# Mutating a minibinder against an HNH endonuclease

The target is an HNH endonuclease from Candidatus Saccharibacteria.

Target sequence: MMNFKHEDLPYRTLTATDKKCMIPGILECTPDGRLTFDQVVELHESAATAERSWRINEHKSNHHFDECCKEHNKYPNCNYQKAGYHEDKAEWYAYMAELRHKQHDAFMELLRN

Starting minibinder: MAFSDEEIEKLLAEAEELLSKLSETDDPKKKEAAKTLFEVLQEYLKEAKEKGVELDEVKKDIRQVIRVFKILLEN

A model of the two together, with the target as the first chain:
Amino acid sequence: MMNFKHEDLPYRTLTATDKKCMIPGILECTPDGRLTFDQVVELHESAATAERSWRINEHKSNHHFDECCKEHNKYPNCNYQKAGYHEDKAEWYAYMAELRHKQHDAFMELLRN
Amino acid sequence: MAFSDEEIEKLLAEAEELLSKLSETDDPKKKEAAKTLFEVLQEYLKEAKEKGVELDEVKKDIRQVIRVFKILLEN
Repeated sequence: MMNFKHEDLPYRTLTATDKKCMIPGILECTPDGRLTFDQVVELHESAATAERSWRINEHKSNHHFDECCKEHNKYPNCNYQKAGYHEDKAEWYAYMAELRHKQHDAFMELLRN
Repeated sequence: MAFSDEEIEKLLAEAEELLSKLSETDDPKKKEAAKTLFEVLQEYLKEAKEKGVELDEVKKDIRQVIRVFKILLEN
């Protein structure tokens, strides 16, 4: 779960002990010393938020896709307007997921370099 | 993008001003990231307006882009 509470992370001046407790993956994502620690945290939080939105939109898209398929499986008693509604929603959520995926990748690229 | 909300218009104007400043930088990665983030924001706002997304969610997305643009300008 990407919902770690911020108060559970060290956001103060780092001591040697604090550095031993830091998550190694965060250090690997830090750009070559151009960002402060607070700026790295902000970009990581932005990337995490984008990924959560990306995954939520994927889930909603998949749900509507399944509902569309369920409606078509009622042949010959299908409600094609209901199926079309679900198809449109599935496509919209898939596009929103694509946008959030691009957003996530942009934030991660800033962290790699 | 025209919303019927003054705060959204102010936030978008701020984001555009920051993008203009970032376009003048020497850092091609900052330029490309800023361009991508703003393009994604514009596409999101187009869809959000058409589909009736809540204004508070729209403002959150714009403020996030503004915060990141400020980070890029500080470095």

All structures and binding effects described here are computed, not measured.

## Round 1: Glu43 to Arg, Glu47 to Asp, Glu74 to Phe

The takeaway for these three binder mutations is that predicted binding deteriorates sharply. Originally, Glu43 hydrogen-bonds to the target's Tyr95, Glu47 rests against Tyr95 and Met96, and Glu74 hydrogen-bonds to Gln39. The variant has no reliable pose, so the cause is unclear. The starting design remains the running best.

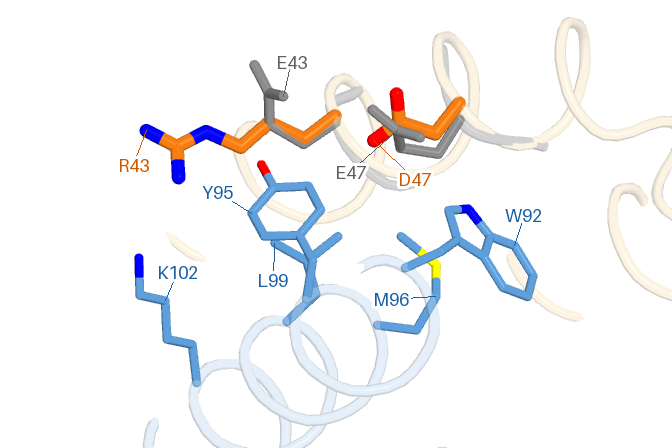
Glu47 to Asp and Glu43 to Arg, overlaid on the earlier pose near target Tyr95, Met96 and Leu99, with old side chains gray, new ones orange and target residues blue. In every panel, a dashed line is a polar contact in that particular model; some don't hold up in repeat predictions, and the text doesn't count them.

## Round 2: Glu74 to Gln

The predicted effect of Glu74 to Gln on target engagement is negligible, and the running best stands. Both side chains, on the binder's third helix, hydrogen-bond to target Gln39, suggesting that this contact needs no charge.

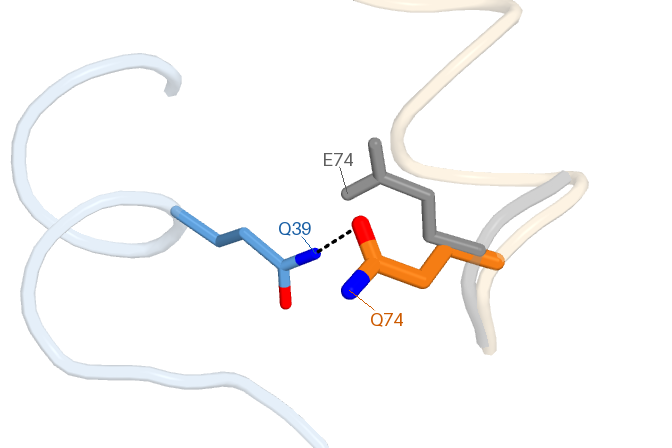
Glu74 to Gln beside target Gln39.

## Round 3: Tyr44 to Gln

Tyr44 to Gln is predicted to render the binder less potent and is dropped. From the second helix, the tyrosine lies against target Met96 and Arg100, whereas glutamine only grazes Leu99, Arg100 and Gln103. The broad ring probably covers surface that a slimmer, polar side chain cannot.

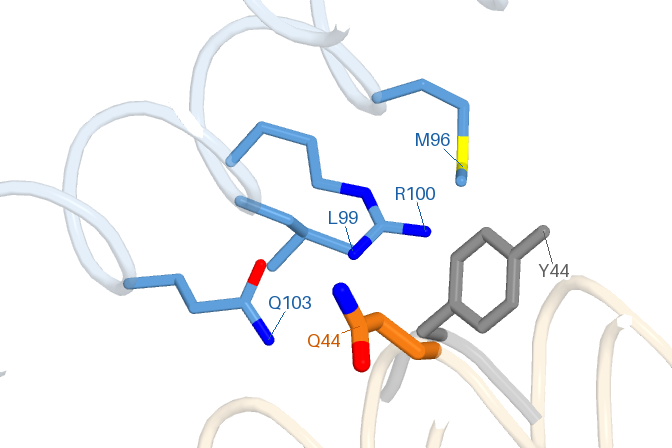
Tyr44 to Gln among target Met96, Leu99, Arg100 and Gln103.

## Round 4: Asp27 to Glu, Lys29 to Met, Glu47 to Arg

Comparing this variant with the running best, the predicted advantage goes to the running best. The binder's salt bridges from Asp27 to target Arg34 and from Lys29 to Glu109 disappear, although Met29 touches Arg34 and Asn113. Arg47 keeps target Tyr95 but loses Met96. The pose also shifts, breaking hydrogen bonds to Tyr95 and Gln103, so several losses may contribute.

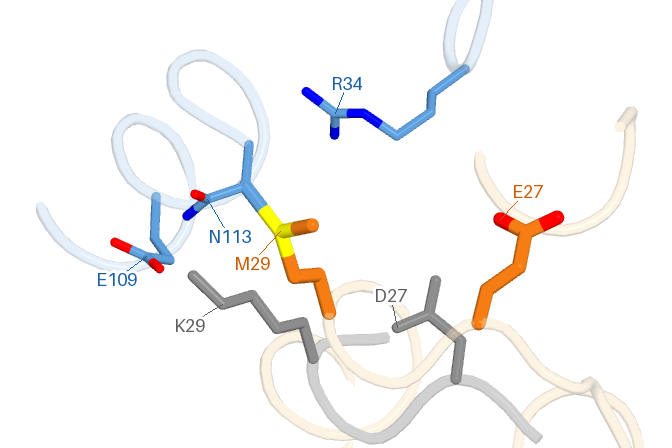
Lys29 to Met and Asp27 to Glu near target Arg34, Glu109 and Asn113.

## Round 5: Lys30 to Asn, Leu37 to Asn, Ile71 to Met

Consider these three mutations: predicted affinity falls steeply, and none is kept. In the running best, Lys30 sits near the like-charged target Arg34, Leu37 contacts Ala106 and Phe107, and Ile71 contacts Gln39 and Glu42. No dependable pose emerges. Placing polar Asn37 against a hydrophobic patch is a plausible cause, but is not tested alone.

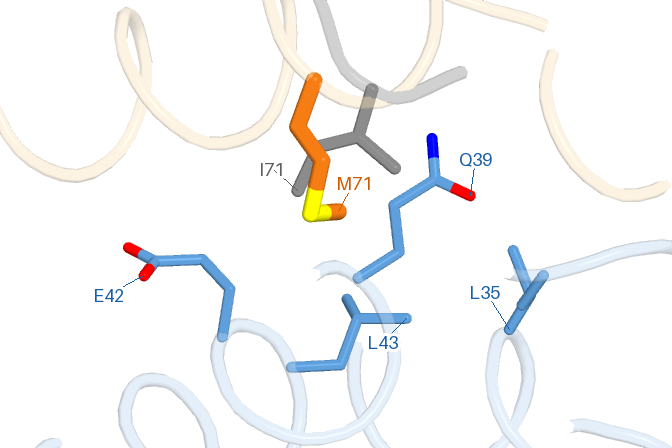
Ile71 to Met near target Gln39, Glu42 and Leu43.

## Round 6: Lys29 to Arg

For Lys29 to Arg, the takeaway is that predicted binding holds steady, so lysine stays. Arginine gives up the salt bridge to target Glu109 and hydrogen-bonds to the backbone of Arg112 and Asn113. The exchange appears roughly even.

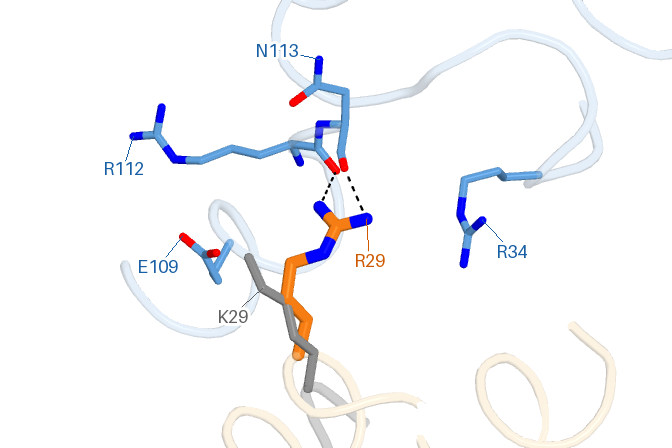
Lys29 to Arg near target Glu109, Arg112 and Asn113.

## Round 7: Glu47 to Leu, Val68 to Phe, Leu72 to Ser

With these mutations, modelled target engagement is greatly reduced, and the variant is discarded. Leu47 loses target Met96. Phe68 retains valine's contacts with Leu43 and Phe107 and adds Leu110, which Ser72 now scarcely reaches. Crowding by the ring or loss of leucine's hydrophobic cover could explain the decline.

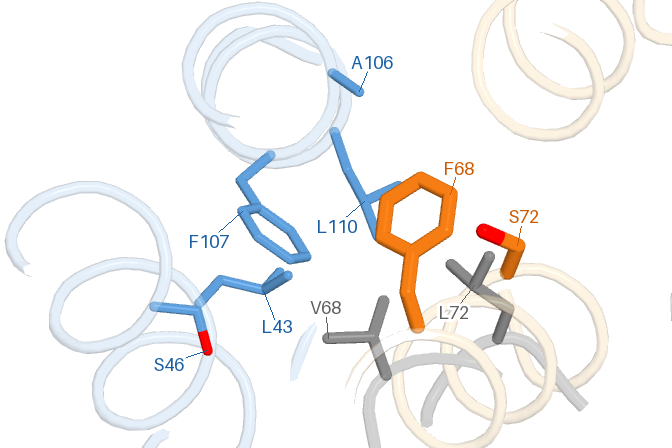
Val68 to Phe and Leu72 to Ser facing target Leu43, Phe107 and Leu110.

## Round 8: Lys29 to Thr, Ala33 to Val, Gln64 to Ser

This trio is expected to make the binder far less potent and is set aside. Beforehand, Lys29 pairs with target Glu109, Ala33 sits against Leu110, and Gln64 contacts Gln103 and Phe107. Branched valine might not fit where alanine does, but without a trustworthy pose this is conjecture.

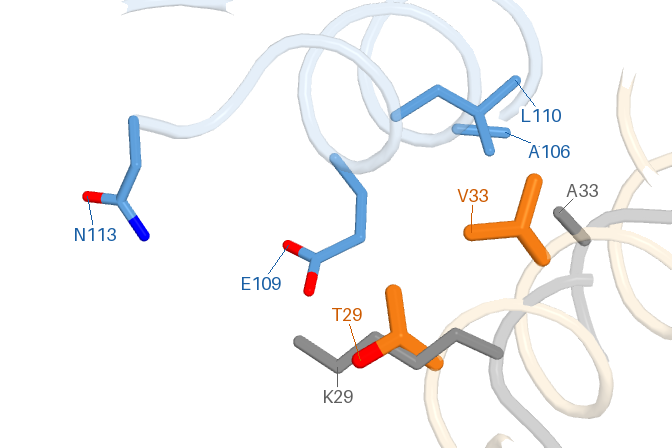
Lys29 to Thr and Ala33 to Val near target Glu109, Leu110 and Asn113.

## Round 9: Glu47 to Gln

Glu47 to Gln versus the running best gives a predicted advantage to the variant, which takes its place. Glutamine preserves the packing against target Tyr95 and Met96 and adds a hydrogen bond to Trp92. Nearby, binder Glu43 gains packing against Tyr95, while Lys29 loses its hydrogen bond to Asn113. A neutral amide of the same size probably suits this largely nonpolar patch better than a charge.

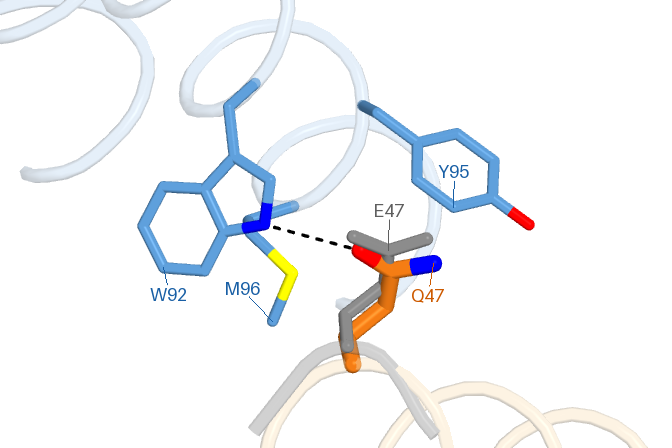
Glu47 to Gln beside target Trp92, Tyr95 and Met96.

## Round 10: Gln47 to Trp

Consider Gln47 to Trp: predicted affinity is lowered, so glutamine stays. Tryptophan touches target Trp92, Tyr95 and Met96, but the hydrogen bond to Trp92 goes, as does binder Glu43's packing against Tyr95. Extra bulk apparently does not repay those losses.

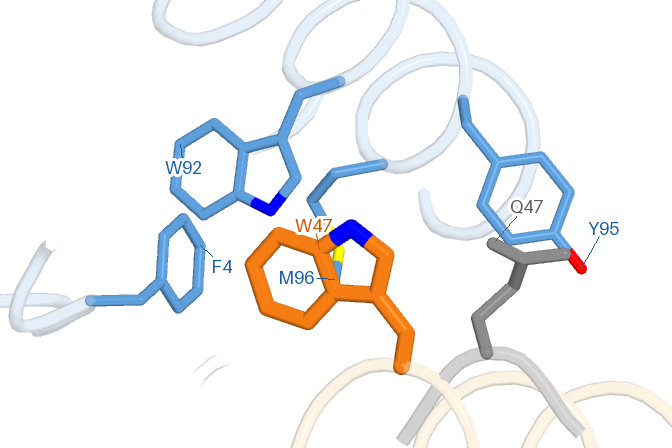
Gln47 to Trp among target Trp92, Tyr95 and Met96.

## Round 11: Asp61 to Glu, Gln64 to Gly, Glu74 to Gln

The takeaway here is that predicted binding improves, and all three mutations enter the running best. The longer Glu61 keeps the salt bridge to target Arg100 and adds a hydrogen bond to Gln103. Gly64 surrenders glutamine's contacts with Ser46, Gln103 and Phe107, while Gln74 has a backbone hydrogen bond with Gln39.

The pose shifts: binder Tyr44 gains contacts with target Trp92, Tyr95 and Leu99, while Glu43 and Lys29 lose some of theirs. Since Gln74 alone made little difference earlier, the benefit may come from positions 61 and 64 reseating the binder.

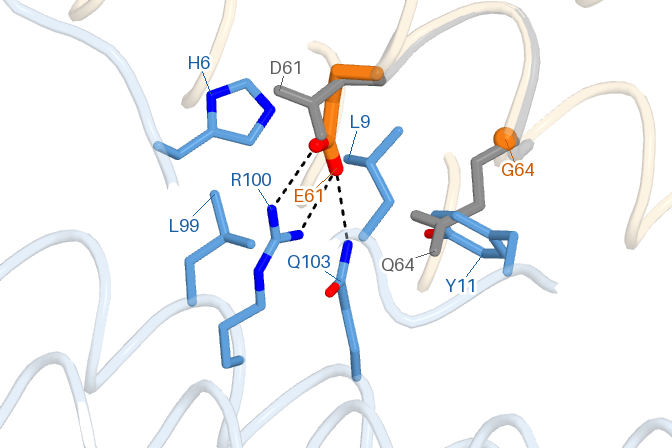
Asp61 to Glu and Gln64 to Gly near target Arg100 and Gln103, with the old binder overlaid on the new pose.

## Round 12: Lys30 to Ile, Val40 to Leu, Ile71 to Leu

Predicted target engagement improves with these mutations, giving a new running best. Leu40 adds target Gln103 to valine's contacts with Leu99 and Lys102. Leu71 keeps Gln39 and Glu42 and also reaches Leu43. Ile30 merely brushes Leu110, but removes a positive charge near Arg34. Fuller packing and less repulsion may both help, though their shares cannot be separated.

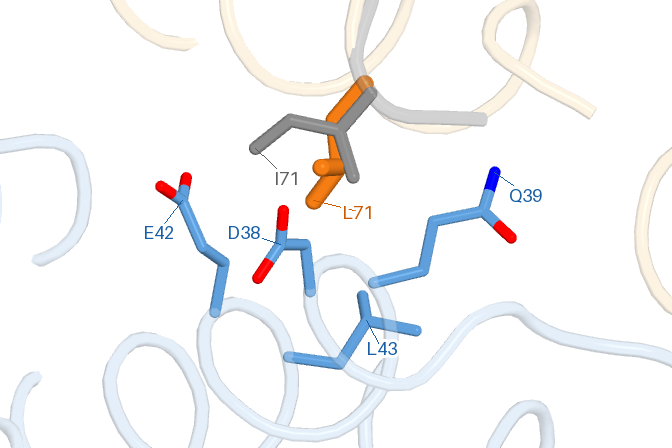
Ile71 to Leu near target Gln39, Glu42 and Leu43.

## Round 13: Lys29 to Val, Glu57 to Leu, Leu72 to Phe

These mutations are predicted to leave the binder less potent and are not kept. Val29 trades the salt bridge to target Glu109 for packing against Leu110 and Asn113. Leu57 newly touches Lys5 and His6, and Phe72 retains Leu43 and Leu110. Elsewhere, binder Tyr44 loses target Trp92 and binder Leu71 loses Leu43, so the additions may come at the expense of established packing.

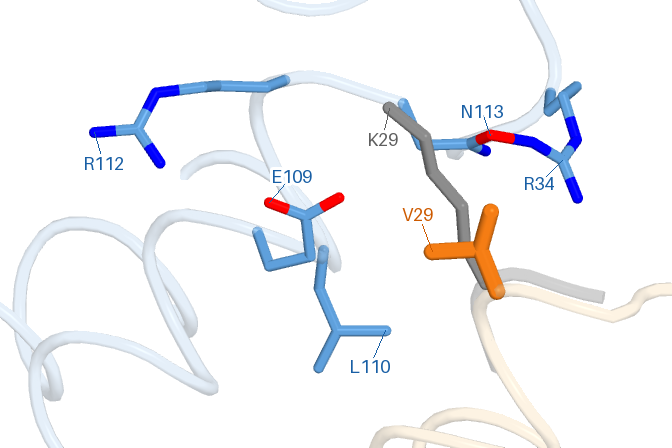
Lys29 to Val near target Glu109, Leu110 and Asn113.

## Round 14: Leu71 to Phe

Leu71 to Phe versus the running best is a predicted tie, and leucine stays. The ring keeps target Glu42 and Leu43 and the backbone hydrogen bond with Gln39, but no longer packs against Gln39. Binder Leu72 gains a backbone hydrogen bond with Gln39 and loses Leu43. The larger residue seems simply to redistribute contacts.

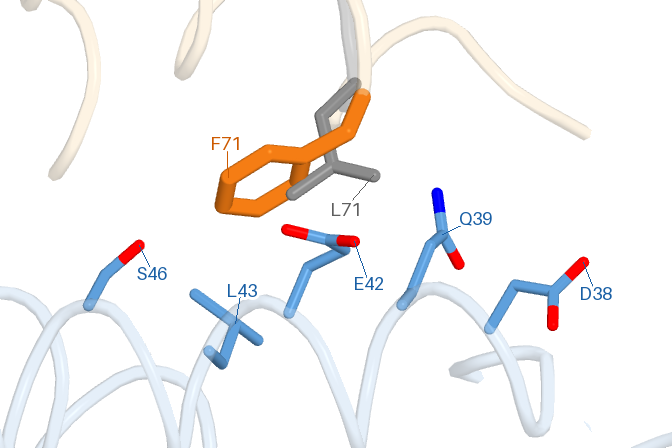
Leu71 to Phe near target Gln39, Glu42 and Leu43.

## Round 15: Gln47 to Met, Glu57 to Thr, Asn75 to Ala

Consider this combination: predicted affinity is neither raised nor lowered, and the running best stands. Gln47 by now packs only against target Tyr95, as does the similarly slender, neutral methionine. Neither residue at binder position 57 makes a lasting contact. Ala75 loses a hydrogen bond to the backbone of target Arg34, which appears dispensable here.

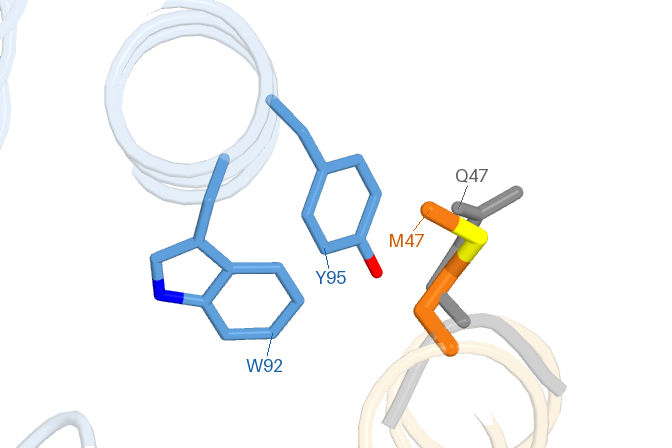
Gln47 to Met beside target Trp92 and Tyr95.

## Round 16: Asp27 to Ile, Leu37 to Arg, Tyr44 to Arg

The takeaway for this set is that predicted binding deteriorates severely, and it is dropped. It removes Asp27's salt bridge to target Arg34, Leu37's packing against Gln103, Ala106 and Phe107, and Tyr44's against Trp92, Met96 and Leu99. No credible pose results, plausibly because two charges now face largely hydrophobic surface near target Arg100.

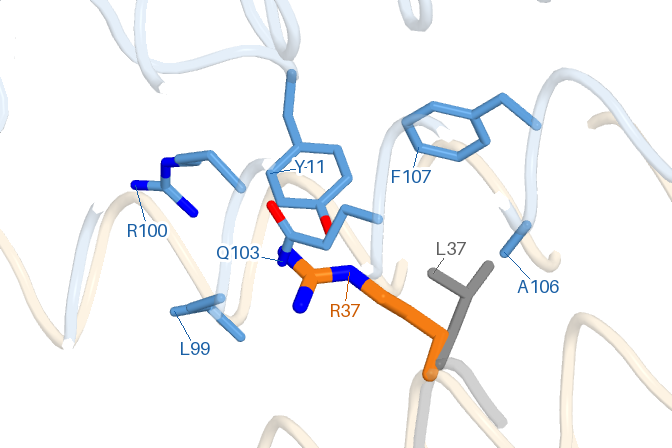
Leu37 to Arg, overlaid on the earlier pose near target Gln103, Ala106 and Phe107.

## Round 17: Lys29 to Ile, Glu43 to Asp, Arg67 to Tyr

With these mutations, computed target engagement is comparable to the running best, which is retained. Ile29 loses the salt bridge to target Glu109 but packs against Arg34, Leu110 and Asn113, ending a like-charge approach to Arg34. Asp43 hydrogen-bonds to Tyr95 instead of packing against it, and Tyr67 replaces a salt bridge to Glu42 with a hydrogen bond. These two salt bridges seem replaceable when other contacts compensate.

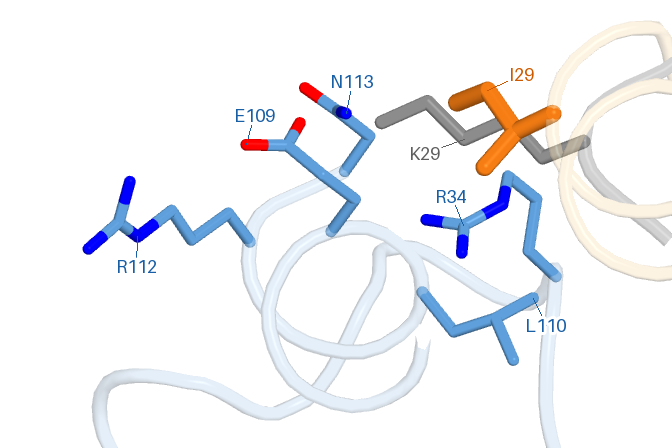
Lys29 to Ile near target Arg34, Glu109, Leu110 and Asn113.

## The final design

The overall best comes from round 12. It has a confidently modelled interface and is predicted to bind far better than the start. It carries Lys30 to Ile, Val40 to Leu, Glu47 to Gln, Asp61 to Glu, Gln64 to Gly, Ile71 to Leu and Glu74 to Gln.

Final sequence: MAFSDEEIEKLLAEAEELLSKLSETDDPKIKEAAKTLFELLQEYLKQAKEKGVELDEVKKEIRGVIRVFKLLLQN

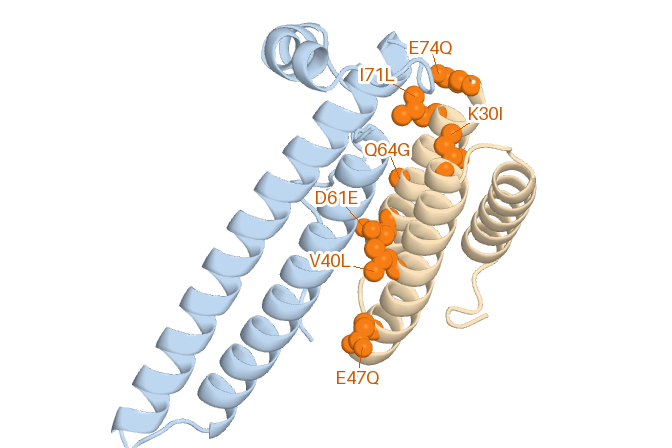
The final complex, with the target pale blue, the binder pale orange and side chains that differ from the start as orange spheres.

## What this target wants from a binder

The predictions favor hydrophobic packing from two binder helices. On the second helix, Tyr44 covers target Trp92, Met96 and Leu99, Leu40 meets Leu99 and Lys102, Leu37 meets Ala106 and Phe107, and small Ala33 sits against Leu110. On the third, Val68, Leu71 and Leu72 cover target Phe107, Leu43 and Leu110. Binder position 47, beside target Tyr95, does best with a slender, neutral side chain such as glutamine.

Around this core, the favored design pairs Glu61 with target Arg100 and Gln103, alongside Gly64, and Asp27 with Arg34. Binder positions 29, 67 and 74 tolerate some alternatives.

The predictions argue against glutamine at binder position 44 and tryptophan at 47, while phenylalanine at 71 adds nothing. Polar or charged residues at 37, valine at 33, phenylalanine at 68, and serine or phenylalanine at 72 also look risky, although each appears only alongside other mutations.